# Shaping a nanobody against a Bradyrhizobium DUF1488 protein

The target, a DUF1488 domain-containing protein from Bradyrhizobium: MDGFKIKIARIEIISPNERGEDLRLAFQFESDQTSFSLPVFLNSREFDDTEVVEVARSKLYEVFRQLCDQCKVWQLSDDERRKLASINARPAS

The starting binder, a nanobody: QVQLQESGGGLVQAGGSLRLSCAASGSIEDADIITWYRQAPGKQREWVATMFGVDLIRYASSVEGRFTLSRDNAKNTVYLQMNSLKPEDTAVYYCNLADIDEQYWGQGTQVTVSS

Computed backbone of the complex, before any changes:
Amino acid sequence: MDGFKIKIARIEIISPNERGEDLRLAFQFESDQTSFSLPVFLNSREFDDTEVVEVARSKLYEVFRQLCDQCKVWQLSDDERRKLASINARPAS
Amino acid sequence: QVQLQESGGGLVQAGGSLRLSCAASGSIEDADIITWYRQAPGKQREWVATMFGVDLIRYASSVEGRFTLSRDNAKNTVYLQMNSLKPEDTAVYYCNLADIDEQYWGQGTQVTVSS
Repeated sequence: MDGFKIKIARIEIISPNERGEDLRLAFQFESDQTSFSLPVFLNSREFDDTEVVEVARSKLYEVFRQLCDQCKVWQLSDDERRKLASINARPAS
Repeated sequence: QVQLQESGGGLVQAGGSLRLSCAASGSIEDADIITWYRQAPGKQREWVATMFGVDLIRYASSVEGRFTLSRDNAKNTVYLQMNSLKPEDTAVYYCNLADIDEQYWGQGTQVTVSS
């Protein structure tokens, strides 16, 4: 697994939400294992337009950091992985 | 690495038109953010227009209705059509391109609008 290819698929101006966010960037993530999109919302009044991508990437990093921390207990131990791999047979009926 | 080169500046009388070009040395992708700025001597840089992707464009109120931003991805070039030019539009115009990894600035092109 060689990691993710990451690109911005689309940028849209939207009606401001409760936080005043009016800019939506759709990031696309592709790997051999999975593919998904995540929106990032920004308030375009808070920064220069040349900073949009940098700010969006920073928000994404924080999302991934939080998710990584929350999913930490979902990891399987080596023993647990071996147990799952050993379940091969199904009952004949 | 992308390199940007602005061109199309020059001297024009008030009410005239110019079209600026910003040529990129590499591909311009649909989601790349393209921004034009201008700076007159002794003044702060002023935002002119931004294109967010292929069809989402914002203009500074001082130029809206007079300037039009467009792109031709096949030529890796962005255009700023400037109509009804005023002496106040006199400045060096810079383009900026931002992709997911980096942002790039051109060297600038001088626009001078005489009365």

The site on the target has a strand side, with hydrophobic Ile6, Ile8, Ile11, Ile13, Leu23 and Phe27, and a helical side, with Asp49, Thr50, Val52, Val53 and Arg57. Numbering runs sequentially along each chain, without an antibody scheme. Every structure and every effect on binding here is computed, not measured.

Each round mutates the running best, initially the starting nanobody, and is compared with it.

## Round 1

Is predicted binding preserved with Q103N? Yes, essentially, and the running best stays.

In CDR3, Gln103 packs against target Thr50 and hydrogen-bonds to its backbone. The shorter Asn keeps the bond but loses the packing, and binder Ile100 slips off target Ile8. Those losses appear to cost little.

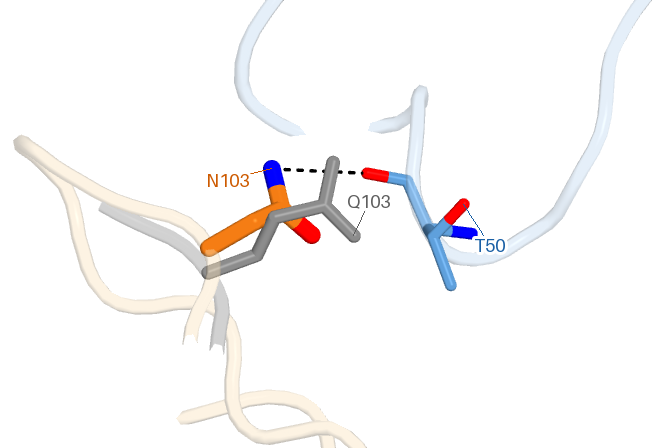
Q103N beside target Thr50, with the old side chain gray, the new one orange and target residues blue. These views use one predicted model apiece and draw its polar contacts as dashes; the text counts only contacts that most of the models share.

## Round 2

What do A31G, I100L and Q103N do to predicted affinity? They leave it about unchanged and are not kept.

In CDR1, Gly31 only grazes target Ile8, where Ala packed. In CDR3, Leu100 loses target Lys7 but retains Ile6, Ile8, Phe27 and the backbone hydrogen bond to Arg57. This greasy patch seems to accept either isomer.

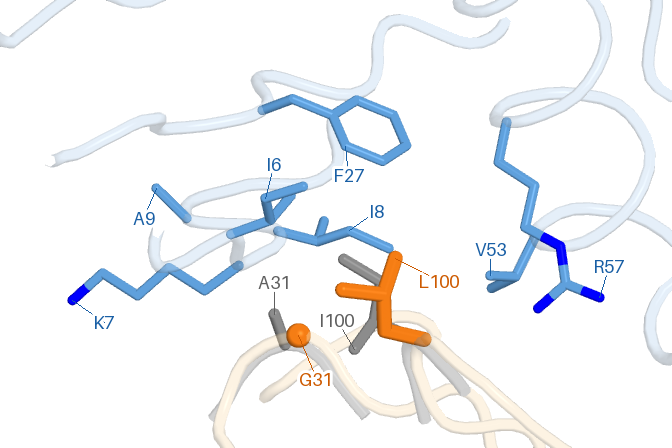
I100L and A31G with target Ile6, Ile8, Phe27 and Arg57.

## Round 3

Do I33T, F52L, A98V and D99G help or hurt modelled binding? They hurt badly and are dropped.

No reliable bound structure emerges. Originally, Ile33 in CDR1 rests on target Ile11 and Val52, and Phe52 in CDR2 on Ile11 and Leu23, while binder residues 98 and 99 hardly reach the target. Thinning that hydrophobic cover is a plausible cause.

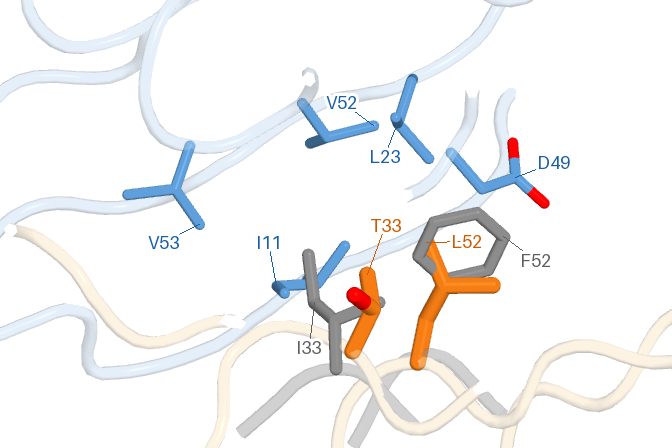
F52L and I33T, overlaid on the earlier pose, with target Ile11, Leu23 and Val52.

## Round 4

What is the expected outcome of I33A, F52D, N96Q and D101E? Probably much weaker binding, so none is kept.

The placement is again uncertain. Ala33 offers little bulk, and Asp52 would bring a charge against target Ile11 and Leu23. The binder's Asn96, on target Thr50, and Asp101, with a backbone hydrogen bond to Arg57, also change, so blame cannot be assigned.

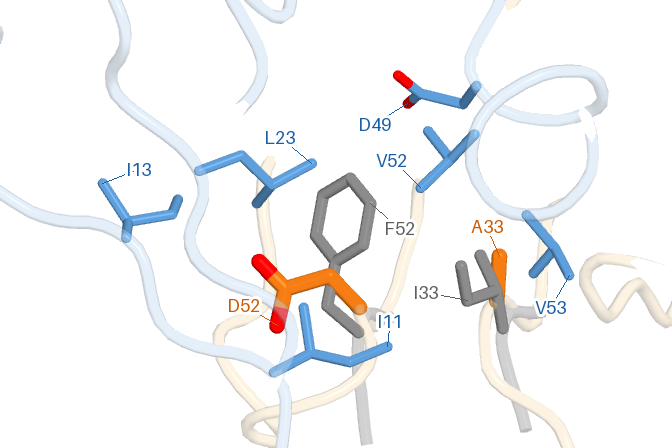
F52D and I33A, overlaid on the earlier pose, with target Ile11, Leu23 and Val52.

## Round 5

Is predicted binding preserved with I33L? No, it is reduced, and Ile33 stays.

Leu keeps target Val52 and gains Val53 but leaves Ile11. Binder Ala31 and Ile100 both lose target Ile8, which Asp32 picks up. Since Leu and Ile are the same size, shape probably matters here, perhaps the branch next to the backbone.

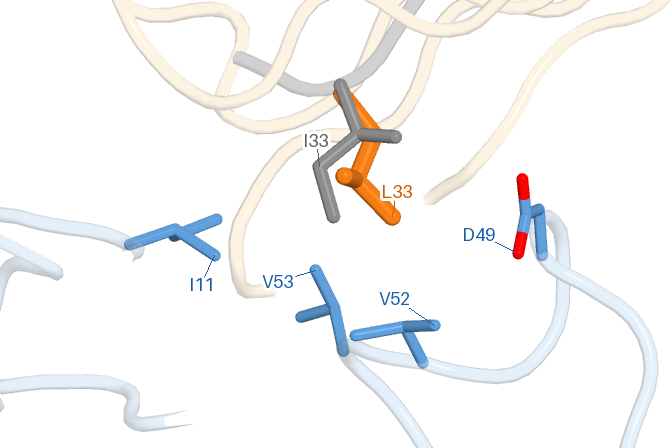
I33L among target Ile11, Val52 and Val53.

## Round 6

What do D55A, D99N and Q103N do to predicted affinity? Very little, so the running best stands.

Position 55 in CDR2 has no lasting target contact as Asp or Ala, and position 99 merely brushes target Val53 as Asp or Asn. Asn103 keeps its bond to target Thr50. Removing these peripheral charges brings no evident gain.

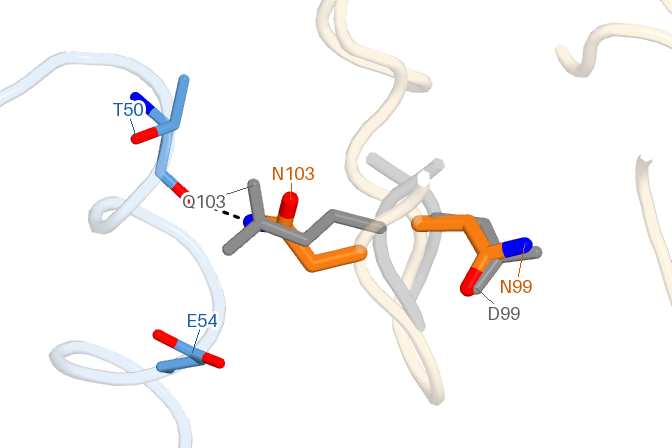
Q103N and D99N with target Thr50 and Glu54.

## Round 7

Do F52D, L56M, N96D and I100T help or hurt modelled binding? They hurt severely and are discarded.

The model finds no convincing complex. Asp52 and Thr100 put polar groups where Phe and Ile covered the target's hydrophobic strands, a likely penalty. Leu56, on target Glu12 and Ile13, and Asn96, on Thr50, are replaced too and may contribute.

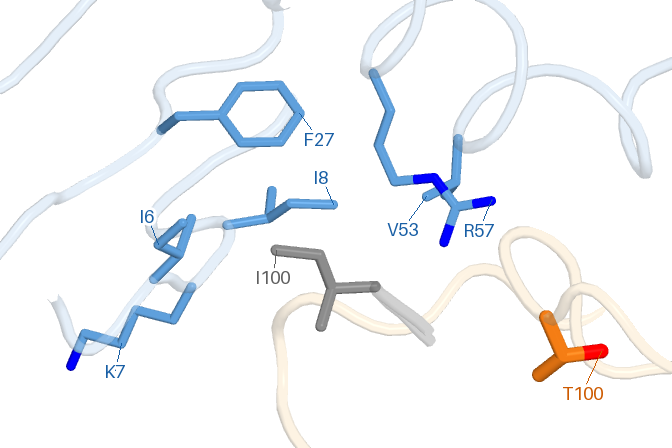
I100T, overlaid on the earlier pose, with target Ile6, Ile8 and Phe27.

## Round 8

What is the expected outcome of I33P, T50I, N96S and I100Y? Probably far poorer binding, and all are dropped.

There is no dependable pose to inspect. The binder's Thr50, in CDR2, hydrogen-bonds to target Asp49, which an Ile side chain cannot do. Pro33 may also distort CDR1, and Tyr100 may be too bulky beside target Ile6 and Phe27.

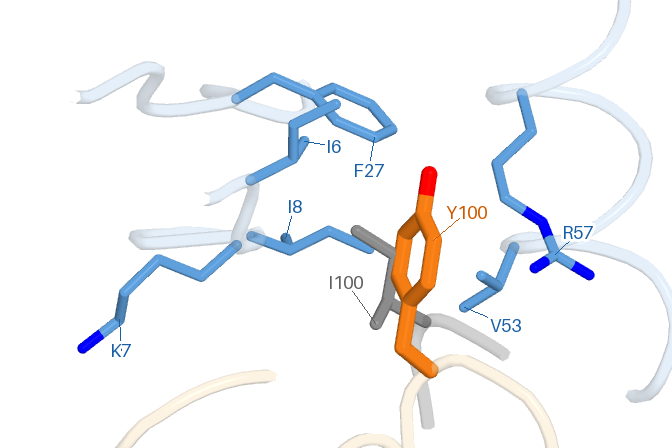
I100Y with target Ile6, Ile8, Phe27 and Arg57.

## Round 9

Is predicted binding preserved with L56I, R58Y, D99Q and I100T? No, it falls sharply, and the running best stays.

The variant cannot be placed with confidence. Arg58 in CDR2 packs on target Ile13 and forms a salt bridge with Asp49, which neutral Tyr cannot replace. Thr100 also offers less hydrophobic surface than Ile. Either could explain the fall.

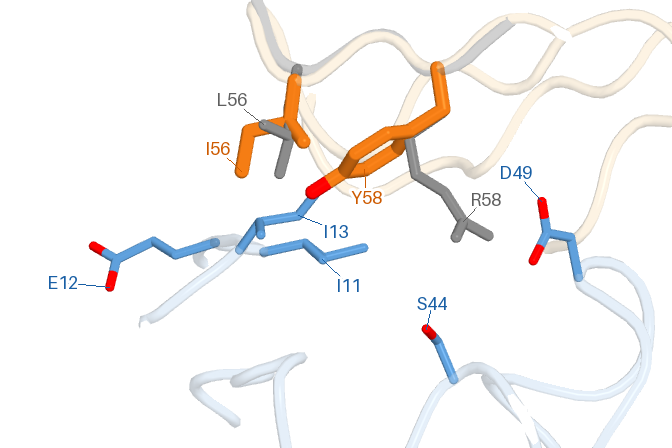
R58Y and L56I, overlaid on the earlier pose, with target Glu12, Ile13 and Asp49.

## Round 10

What do L56F, N96E, A98S and I100L do to predicted affinity? They lower it greatly and are not kept.

No trustworthy arrangement results. Leu100 is tolerated in round 2, so suspicion falls on the others. Glu96 would add a charge by target Thr50, near acidic Asp48 and Asp49, and Phe56 may crowd target Ile13.

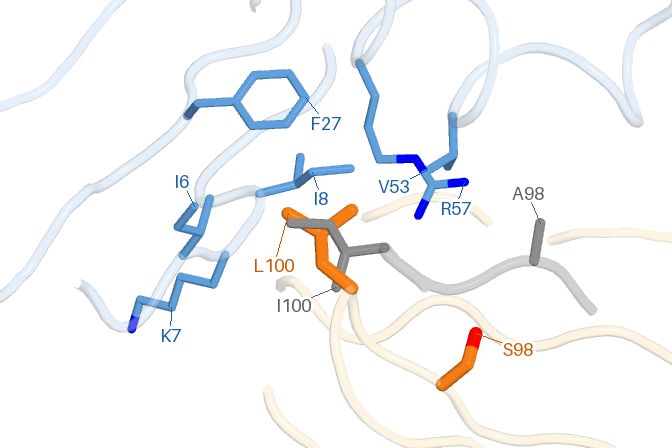
I100L and A98S with target Ile6, Ile8, Phe27 and Val53.

## Round 11

Does D99Q help or hurt modelled binding? It helps, and the variant becomes the running best.

Like Asp, Gln99 only skims target Val53. Elsewhere, binder Ile33 gains Val53, while Ile100 loses target Ile8 and Gln103 its packing on Thr50. These contacts do not explain the gain. Nor does charge removal alone, as round 6 includes Asn99 without benefit.

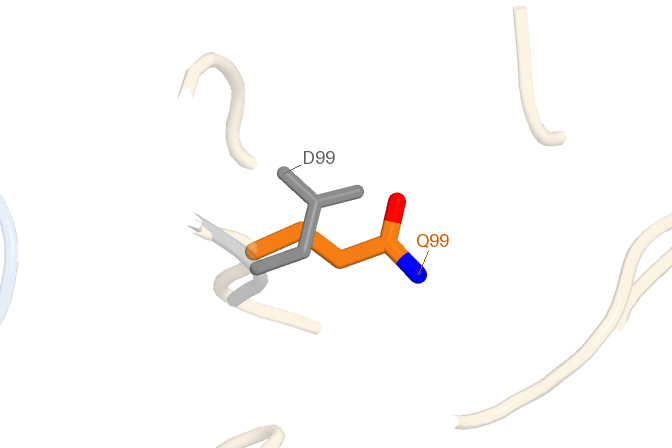
D99Q, with no target residue close enough to be drawn.

## Round 12

What is the expected outcome of I33V, L56A and E102G? Probably improved binding, and all three join Gln99 in the running best.

Val33 touches target Ile11 and Val53 more lightly than Ile, Ala56 keeps Ile13 but loses Glu12, and position 102 stays marginal beside Arg57. Binder Phe52 now also reaches target Ile13 and Val52. Arg58 switches its salt bridge from target Asp49 to Asp22, and Asp101 loses its bond to Arg57. Smaller neighbors may let Phe52 settle in, though no mutation is isolated.

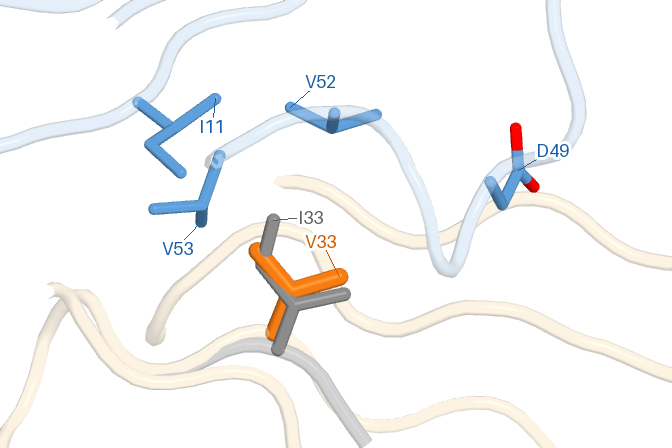
I33V with target Ile11, Asp49, Val52 and Val53.

## Round 13

Is predicted binding preserved with A31V, F52T and D55T? No, it is greatly reduced, and none is kept.

Val31 extends from target Ile8 to Ala9 and Arg10. But Thr52 holds only Ile11, giving up the ring's contacts with Ile13, Leu23, Asp49 and Val52. Thr55 also loses a salt bridge that Asp55 makes with target Arg10 in the running best. The missing ring is the likeliest cause.

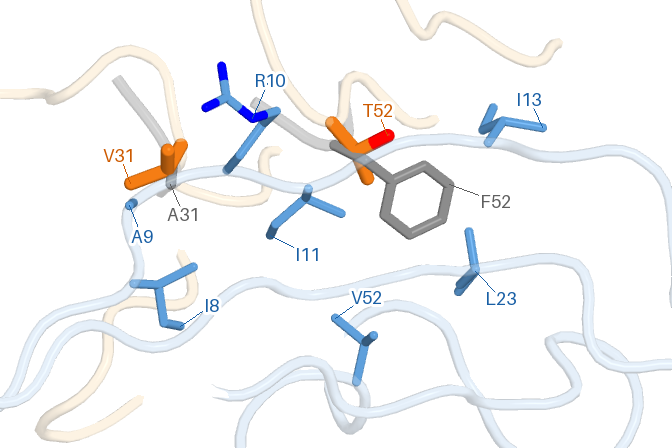
A31V and F52T with target Ile8, Arg10, Ile11, Ile13, Leu23 and Val52.

## Round 14

What do A31G, D55W, I100L and Q103N do to predicted affinity? They raise it, and all four enter the running best.

Trp55 trades the salt bridge for broad packing along target Ile8, Ala9, Arg10 and Ile11, a stretch suited to a large, flat ring. Gly31 eases off Ile8, Leu100 keeps Ile6 and the bond to Arg57, and Asn103 keeps its bond to Thr50. Binder Val33 and Ala98 now pack on target Val53. The other three mutations are neutral together in round 2, which points to Trp55, although the background differs.

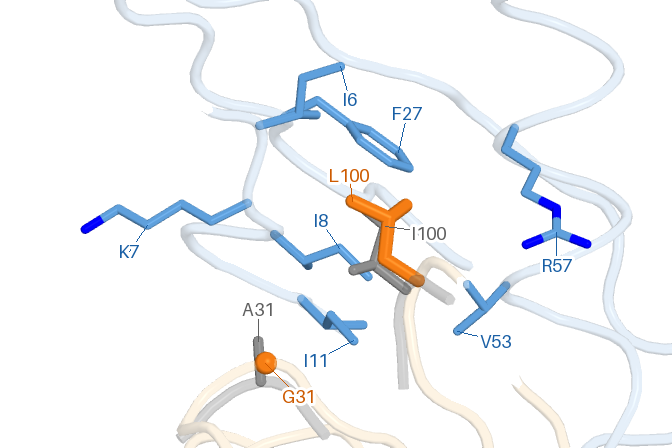
I100L and A31G with target Ile6, Ile8, Ile11 and Arg57.

## Round 15

Do G31K, G53N, N96F and L100I help or hurt modelled binding? They hurt heavily and are dropped.

Lys31 packs on target Ile8, Asn53 hydrogen-bonds to the Ile11 backbone, and Ile100 regains Lys7, Ile8 and Phe27. Phe96 sits on target Thr50, as Asn does. However, binder Val33 loses target Val52 and Val53, and Phe52 loses Asp49. Added bulk may be pushing the binder off the helix.

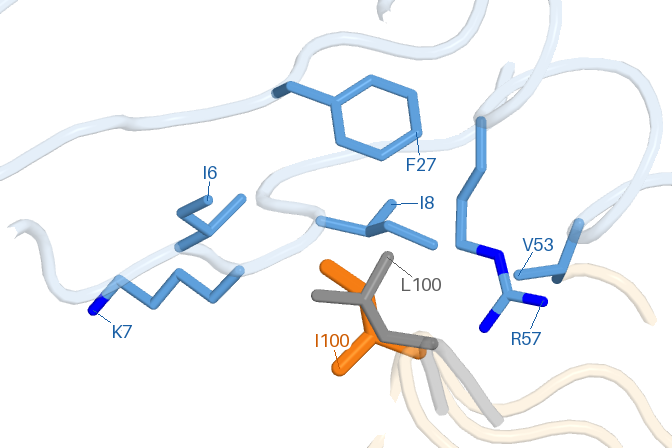
L100I with target Ile6, Lys7, Ile8 and Phe27.

## Round 16

What is the expected outcome of N103Q? Probably unchanged binding, so Asn103 stays.

Both amides hydrogen-bond to the backbone of target Thr50, though binder Val33 loses target Val52 in the Gln variant. As in round 1, amide length seems unimportant.

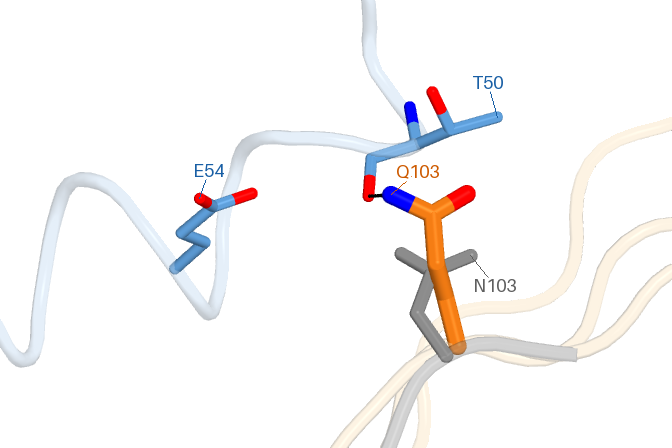
N103Q with target Thr50 and Glu54.

## Round 17

Is predicted binding preserved with L100M? Yes, essentially, and Leu100 stays.

Flexible Met keeps target Ile6 and the backbone bond to Arg57, and adds packing on Ile8, Phe27 and Arg57. The wider reach brings no clear benefit, suggesting that a medium aliphatic side chain already suffices.

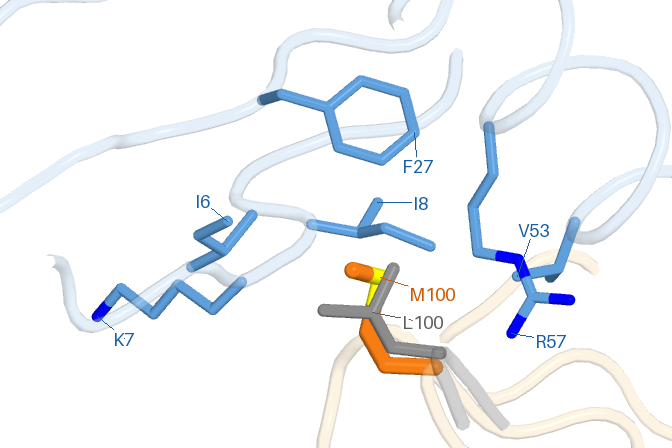
L100M with target Ile6, Ile8, Phe27 and Arg57.

## Round 18

What do G31E, N96T, D101N and G102T do to predicted affinity? They lower it and are not kept.

Glu31 sets a charged side chain against hydrophobic target Ile8, possibly a poor match. Thr96 still packs on target Thr50, while Asn101 and Thr102 scarcely meet Arg57. Binder Asn103 gains a hydrogen bond to target Glu54, but Phe52 loses Asp49, as in round 15. No single cause is established.

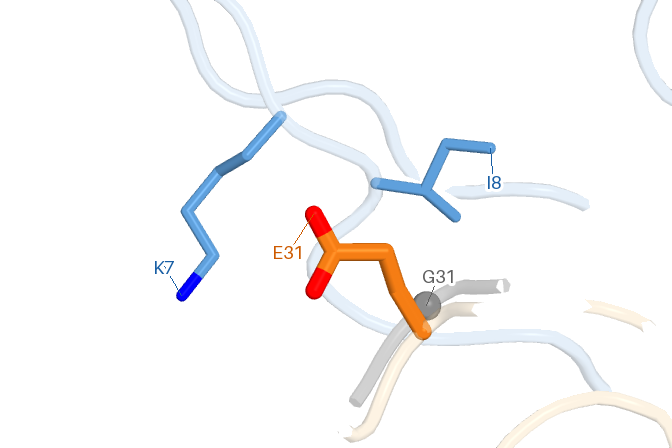
G31E beside target Lys7 and Ile8.

## What the target wants

The best design overall comes from round 14. It carries A31G, I33V, D55W, L56A, D99Q, I100L, E102G and Q103N, and is predicted, with a confidently modelled interface, to bind far better than the start.

Its sequence: QVQLQESGGGLVQAGGSLRLSCAASGSIEDGDVITWYRQAPGKQREWVATMFGVWAIRYASSVEGRFTLSRDNAKNTVYLQMNSLKPEDTAVYYCNLAQLDGNYWGQGTQVTVSS

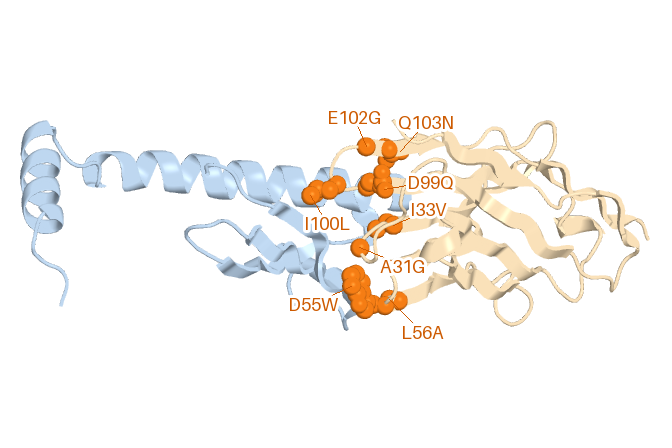
The final complex, with the target pale blue, the binder pale orange and side chains that differ from the start as orange spheres.

On the target's strands, the predictions favor hydrophobic cover: binder Phe52 over Ile11, Ile13 and Leu23, Trp55 along Ile8 to Ile11, and Leu, Ile or Met at position 100 by Ile6. They favor compact neighbors too, with Val or Ile at binder position 33 by target Val52, and Ala at 56. Gln99 is favored for reasons the contacts leave unclear.

Polar contacts complete the modelled interface. Binder Tyr37 hydrogen-bonds to target Asp48, binder Thr50 to Asp49, and Arg58 pairs with Asp22 and Asp49. Target Thr50 is cradled by binder Thr35, Asn96 and Trp105, and its backbone takes a hydrogen bond from either Asn or Gln at 103.

The predictions argue against Leu at binder position 33. More tentatively, because these changes appear only in combinations, they disfavor replacing Phe52, Asn96 or Arg58, putting Thr or Tyr at 100, and enlarging position 31 beyond Ala.